Engineer: What surface does this nanobody cover on its target, a RelE/ParE family toxin from a type II toxin-antitoxin system in Bacteroidia? Here are the sequences.

Target: MKNTCKVIWSFEAVDNLDAIINWLEKNWSEKEIKKFLLKLKNQIKIIQNQPLSFPKSQFIAARKSVLSKHLTIYYNYKEESIYILSIFDSRQALQKLIK

Starting nanobody: QVQLVESGGGLVQPRGSLRLSCAASGFFFRYTNFSWYRQAPGKEREMVSTIEGSDDSTNYSDSVKGRFTISRDNAKNTVYLHMNSLKPEDTAVYYCNADLLGFSPWGQGTQVTVSS

Analyst: The site is a helical face and the edge of a neighboring strand, with hydrophobic side chains among charged ones. All structures here are generated by a model, and the effects on binding are computed from them rather than measured. Numbering runs sequentially along each chain, without an antibody scheme. The starting nanobody, which has no reliable pose, is our template, meaning the best design so far. Every mutation is made in the nanobody.

Engineer: What does Y31W+S104E do, in CDR1 and CDR3?

Analyst: Predicted affinity stays about level, so the template is kept. Trp31 hydrogen-bonds to target Glu25 and lies against Glu30, Ile33, Lys34 and Leu37, while the nanobody's Glu104 finds no lasting partner. A large ring can fit this helical patch, but these contacts bring no clear gain.

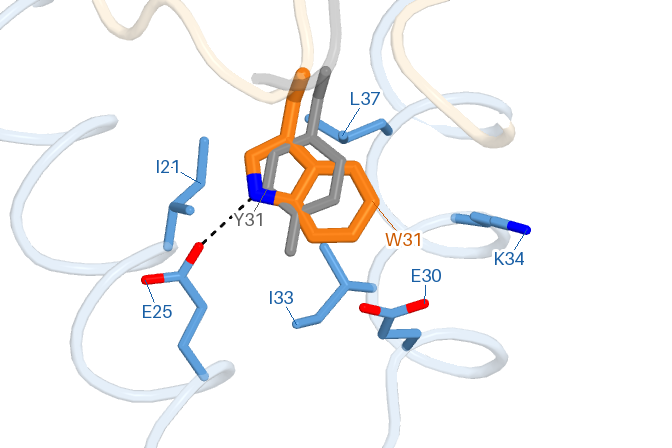
Y31W near target Glu25, Ile33 and Leu37, with the old side chain gray, the new one orange and target residues blue. Dashes in these pictures mark polar contacts in a single prediction; some don't hold up in repeat predictions, and the text doesn't count them.

Engineer: And F28R+Y31K, both in CDR1?

Analyst: The predicted effect is negative. Two aromatic rings give way to flexible, positively charged chains. The target has acidic residues that could pair with them, but no dependable pose emerges, so contacts cannot explain the drop.

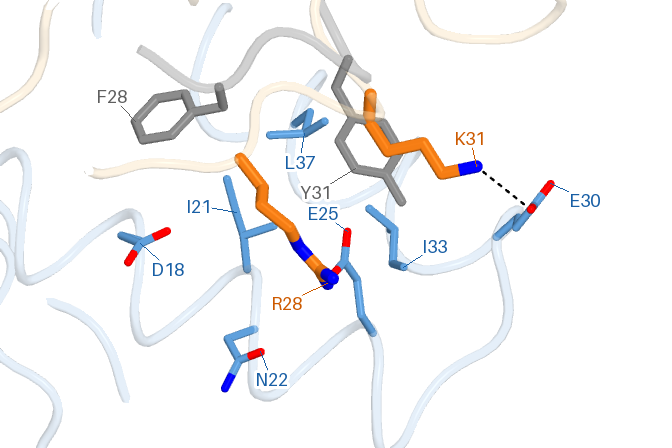
F28R and Y31K with target Asp18, Ile21, Glu25 and Glu30.

Engineer: What about R30A+Y31L in the same loop?

Analyst: Predicted affinity falls. The loop loses a charge at 30 and an aromatic ring with its hydroxyl at 31. The pose remains uncertain, and either loss could be responsible.

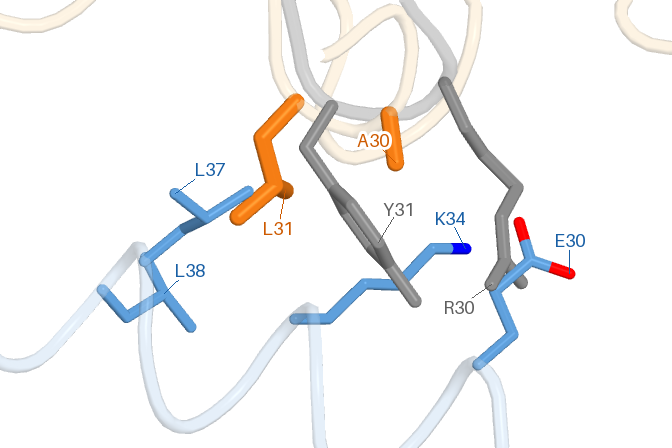
R30A and Y31L near target Glu30, Lys34 and Leu37, with the old binder laid onto the new pose.

Engineer: How does Y31T+D99A fare?

Analyst: It is disfavored by the calculation. Threonine keeps a hydroxyl in CDR1 but has far less reach than tyrosine, and alanine removes a charge from CDR3. Again there is no trustworthy interface to interpret.

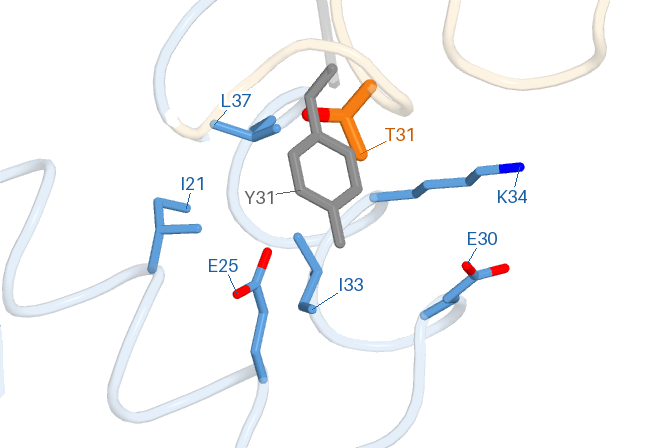
Y31T with target Ile21, Glu25, Ile33 and Leu37.

Engineer: Suppose CDR3 takes D99G+F103G.

Analyst: Predicted affinity drops, and the template stays. Glycines remove side chains and loosen a loop, which may make it costlier to order against the target. With no settled pose, that is only an inference.

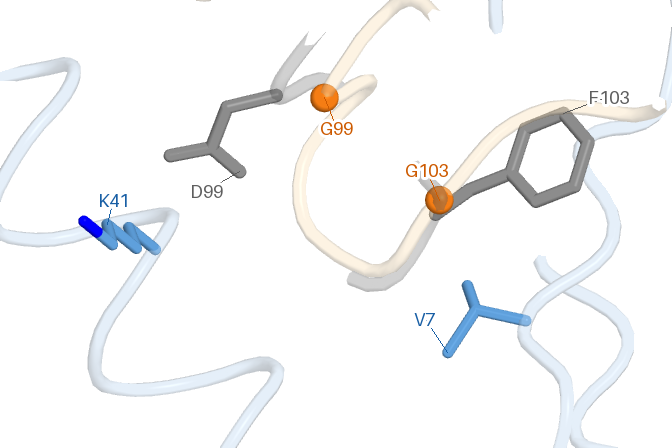
D99G and F103G with target Val7 and Lys41.

Engineer: What happens with L101Y+F103P, also in CDR3?

Analyst: The predicted effect is roughly neutral, so neither is kept. Tyr101 rests on target Trp9, Val14, Leu17 and Asp18, and hydrogen-bonds to that aspartate. The nanobody's Pro103 makes no persistent contact. Tyrosine suits this mixed surface, though losing the ring at 103 could offset any benefit.

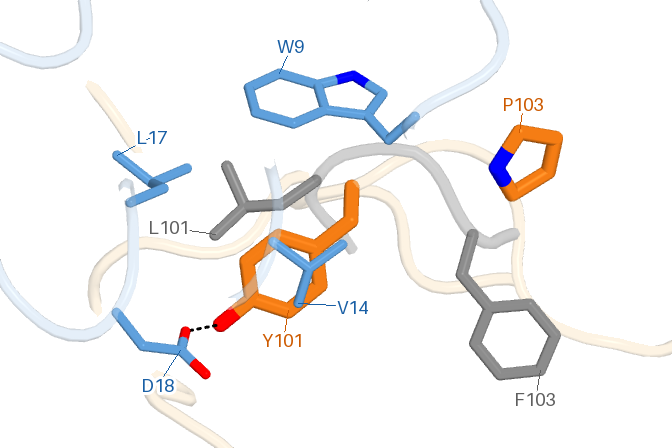
L101Y and F103P near target Trp9, Val14, Leu17 and Asp18, with the old binder laid onto the new pose.

Engineer: And L100Y+L101A in that loop?

Analyst: Predicted affinity rises sharply, and this mutant becomes the template. Where there was no reliable pose, Tyr100 now sits among target Trp9, Leu17, Leu37, Leu40 and Lys41, hydrogen-bonding to the backbone of Leu37 and Lys41. The nanobody's Ala101 touches target Lys41 and makes a backbone hydrogen bond to Trp9.

Tyrosine plausibly supplies both a ring for the hydrophobic pocket and a polar tip to anchor it, while the small alanine may let the loop approach the strand. The two arrive together, so neither earns the credit alone.

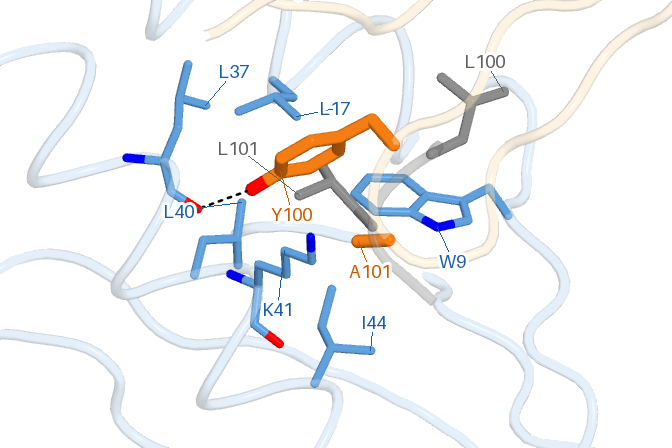
L100Y and L101A with target Trp9, Leu17, Leu37, Leu40 and Lys41.

Engineer: On that template, what does F28Y+Y100F do?

Analyst: The predicted effect is strongly negative. In the template, CDR1's Phe28 lies on target Leu17 and Ile21, and Tyr100 bonds to the helix backbone. The mutant adds a hydroxyl at the hydrophobic contact, removes one from the pocket, and has no dependable pose. Either change could be costly.

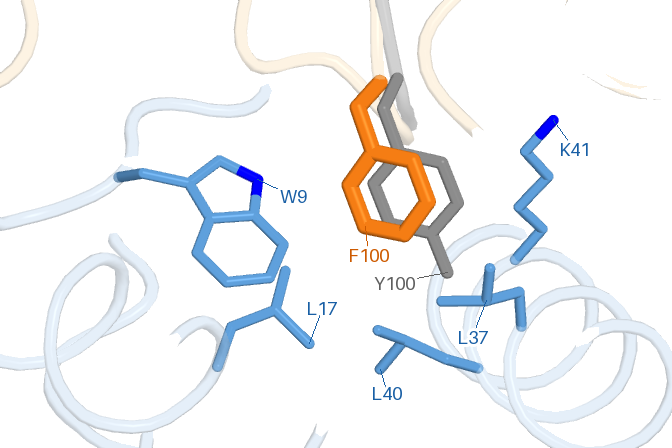
Y100F with target Trp9, Leu17, Leu37, Leu40 and Lys41.

Engineer: What about F27Y+G53R, in CDR1 and CDR2?

Analyst: It is heavily disfavored by the calculation. The template's Phe27 only grazes target Val14 and Asp18, and Gly53 just brushes target Lys34. Arginine could bring crowding and a like charge near that lysine, but the mutant's pose is too uncertain to confirm this or to clear Tyr27.

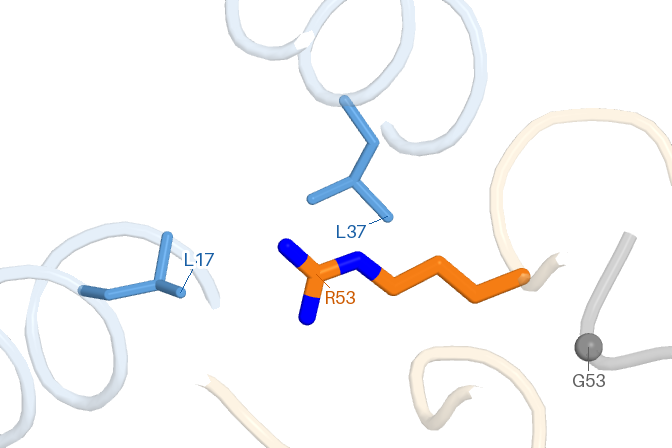
G53R with target Leu17 and Leu37.

Engineer: How does F28Y+G102V compare?

Analyst: Predicted affinity falls steeply, and no reliable pose remains. Besides altering the ring that covers target Leu17 and Ile21, this replaces CDR3's Gly102, which skims target Val7 and Trp9. A branched valine may restrict a backbone shape that glycine allows.

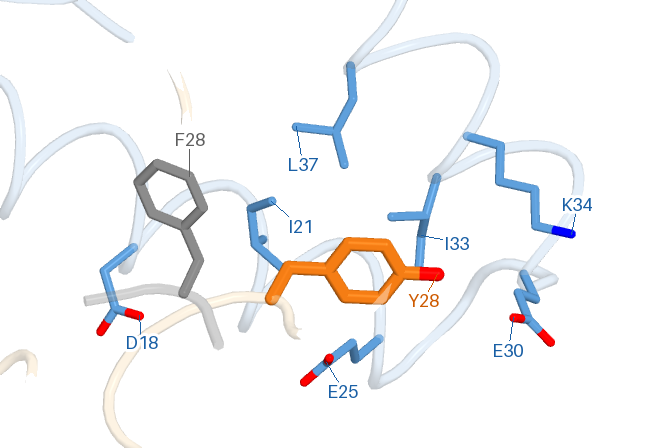
F28Y with target Asp18, Ile21, Glu25 and Leu37.

Engineer: And Y31F+Y100L?

Analyst: The calculation strongly disfavors it. The template's Tyr31 contacts target Ile21, Ile33, Lys34 and Leu37 and hydrogen-bonds to Glu25. Phe31 keeps much of that packing but cannot form the bond. Leu100 touches target Leu17, Ile21 and Leu37, giving up Trp9, Leu40, Lys41 and the backbone hydrogen bonds.

The neighbors shift too. Ala101 loses its bond to target Trp9 and trades Lys41 for Leu40, while Phe28 trades target Leu17 for Glu25. Hydrophobic contact alone seems a poor substitute for the two tyrosines.

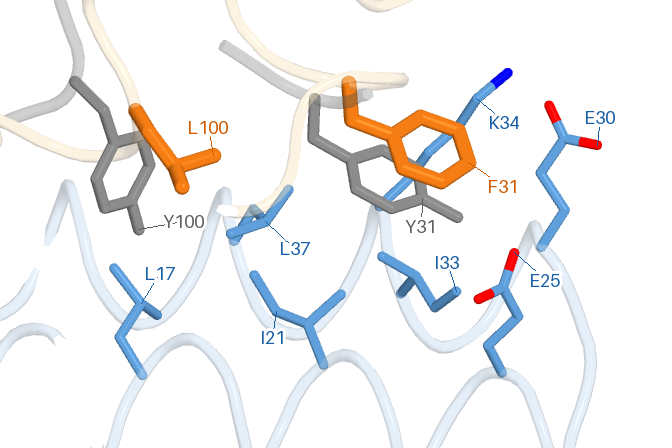
Y31F and Y100L with target Leu17, Ile21, Glu25 and Leu37.

Engineer: What does F28Y+G102N give?

Analyst: A large fall in predicted affinity, with no settled pose. Polar asparagine replaces the glycine beside target Val7 and Trp9. Every mutant carrying Tyr28 has dropped, suggesting that its hydroxyl is unwelcome near target Leu17 and Ile21, but each also carries another suspect mutation.

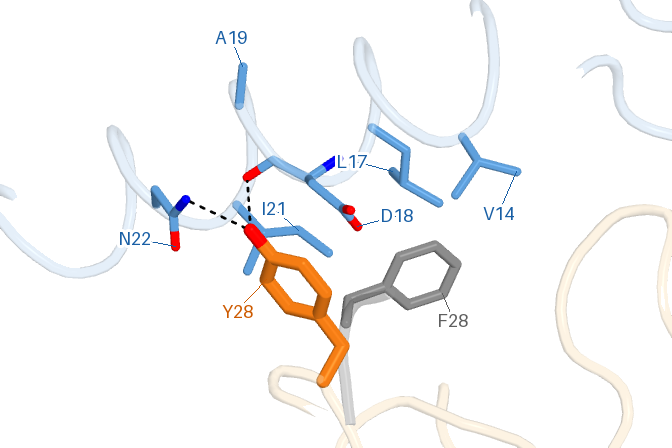
F28Y with target Leu17, Asp18, Ile21 and Asn22.

Engineer: What about A101M+G102S in CDR3?

Analyst: Predicted affinity falls a long way. Met101 spreads over target Trp9, Leu37, Leu40 and Lys41, without alanine's backbone bond, and Ser102 packs against target Val7. The nanobody also gains a contact from Gln1 to target Phe11 and a salt bridge from Asp99 to target Lys41.

However, Tyr100 loses its packing with target Leu37 and Leu40 and its bond to Leu37. Methionine appears to compete for the tyrosine's pocket, and the new contacts do not compensate.

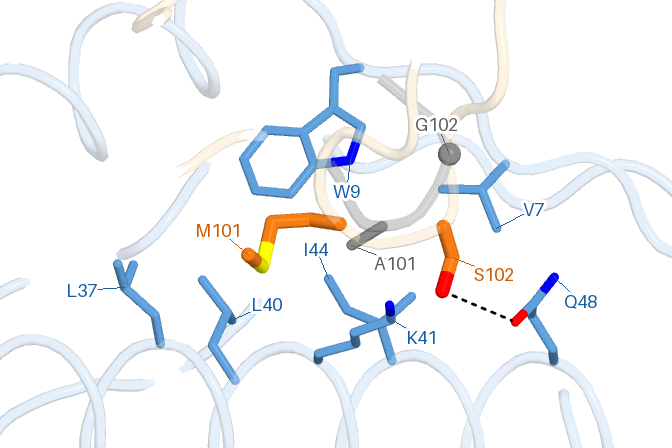
A101M and G102S with target Val7, Trp9, Leu37, Leu40 and Lys41.

Engineer: And A101D+G102M at the same positions?

Analyst: The predicted effect is again strongly negative. Aspartate might seem a partner for target Lys41, but it puts a charge where alanine sits close to Trp9, and methionine adds bulk beside the strand. The pose becomes uncertain, so these remain possible causes.

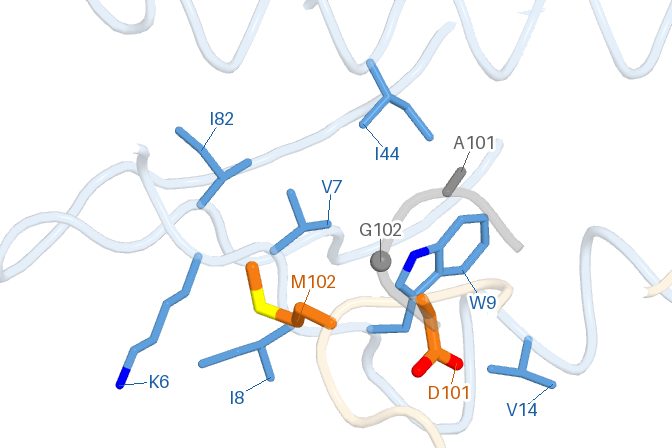
A101D and G102M near target Val7, Trp9 and Ile44, with the mutant laid onto the template's pose.

Engineer: How does Y31F+A101L fare?

Analyst: Predicted affinity drops sharply, and the interface is no longer well defined. Phenylalanine removes the hydroxyl that bonds to target Glu25, and leucine restores the starting bulk at 101. Tyr100 is still present, so it evidently cannot hold the pose regardless of these other positions.

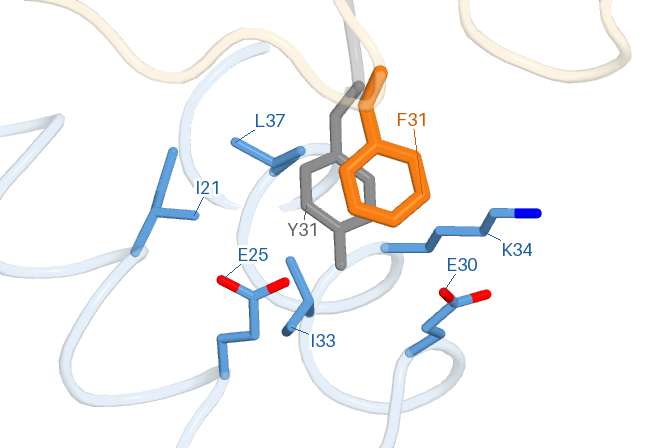
Y31F with target Ile21, Glu25, Ile33 and Leu37.

Engineer: What happens with Y100R+G102H?

Analyst: It is strongly disfavored by the calculation and has no dependable pose. Arginine can donate hydrogen bonds, but its charge is probably ill suited to a leucine-lined pocket beside target Lys41. Histidine also places a ring where glycine has no side chain.

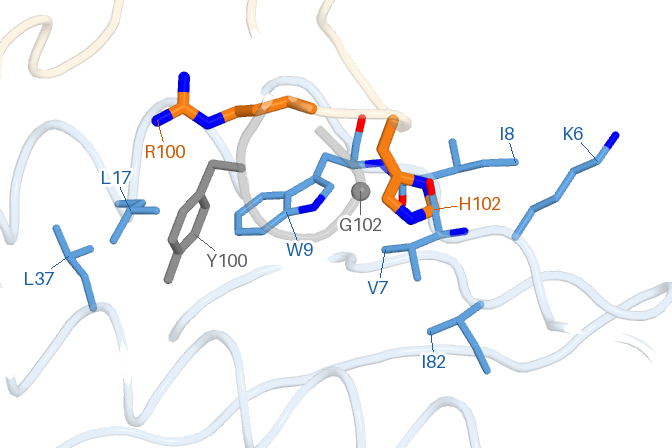
Y100R and G102H near target Val7, Trp9, Leu17 and Leu37, with the mutant laid onto the template's pose.

Engineer: And F28I+S54D, in CDR1 and CDR2?

Analyst: Predicted affinity rises, and both mutations enter the template. Ile28 keeps phenylalanine's packing on target Leu17 and Ile21 and adds a backbone hydrogen bond to Asp18. The nanobody's Phe27 now packs on that aspartate and bonds to it through the backbone too, while framework Val2 meets target Val14. The smaller isoleucine may let CDR1 settle closer, although the nanobody's Arg30 loses its salt bridge to target Glu30.

Asp54 keeps serine's backbone hydrogen bond to target Lys34. Its negative charge could suit that lysine, but no salt bridge appears, and the two mutations' contributions cannot be separated.

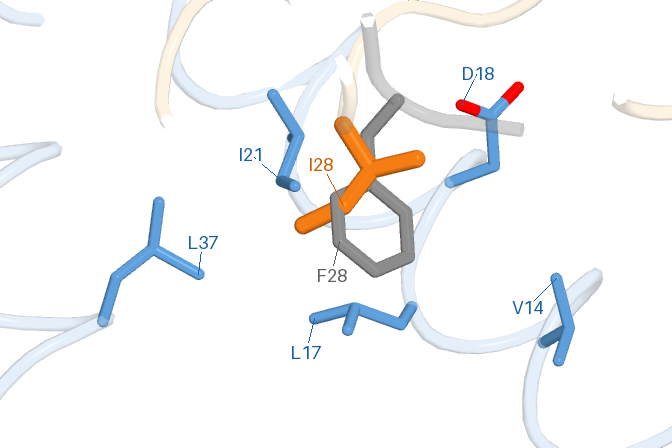
F28I with target Val14, Leu17, Asp18, Ile21 and Leu37.

Engineer: Which design comes out best overall?

Analyst: The one carrying F28I+S54D+L100Y+L101A. Its predicted affinity is far above that of the starting nanobody, and its modelled interface is confident.

Final nanobody: QVQLVESGGGLVQPRGSLRLSCAASGFIFRYTNFSWYRQAPGKEREMVSTIEGDDDSTNYSDSVKGRFTISRDNAKNTVYLHMNSLKPEDTAVYYCNADYAGFSPWGQGTQVTVSS

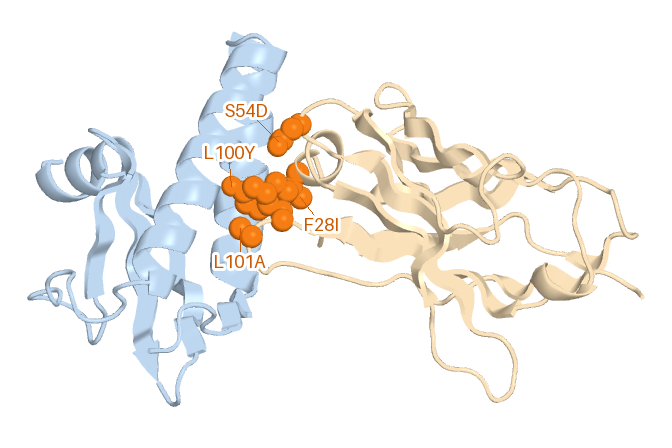
The whole final complex, with the target pale blue, the nanobody pale orange and side chains that differ from the start as orange spheres.

Engineer: So what does this target want from a binder?

Analyst: In CDR3, the predictions favor tyrosine at 100, filling the pocket of target Trp9, Leu17, Leu37, Leu40 and Lys41 while bonding to the helix backbone. Beside it they favor a small alanine at 101, whose backbone bonds to target Trp9, and glycine at 102. The nanobody's Phe103 covers target Trp9 and Val14.

In CDR1, they favor a hydrophobic residue such as isoleucine at 28, over target Leu17 and Ile21, with the backbone at 27 and 28 bonding to Asp18. Position 31 suits an aromatic ring that can also hydrogen-bond to target Glu25, with which the nanobody's Arg30 forms a salt bridge in this design. CDR2's Asp54 adds a backbone bond to target Lys34.

The calculation disfavors mutants that lose the hydroxyl at 31 or 100, enlarge 101 or 102 beside Tyr100, or carry tyrosine or arginine at 28 or arginine at 53. Since all mutations come in pairs, these single-position lessons are inferences. Overall, the predictions favor hydrophobic packing anchored by hydrogen bonds, with small residues where CDR3 meets the target's strand.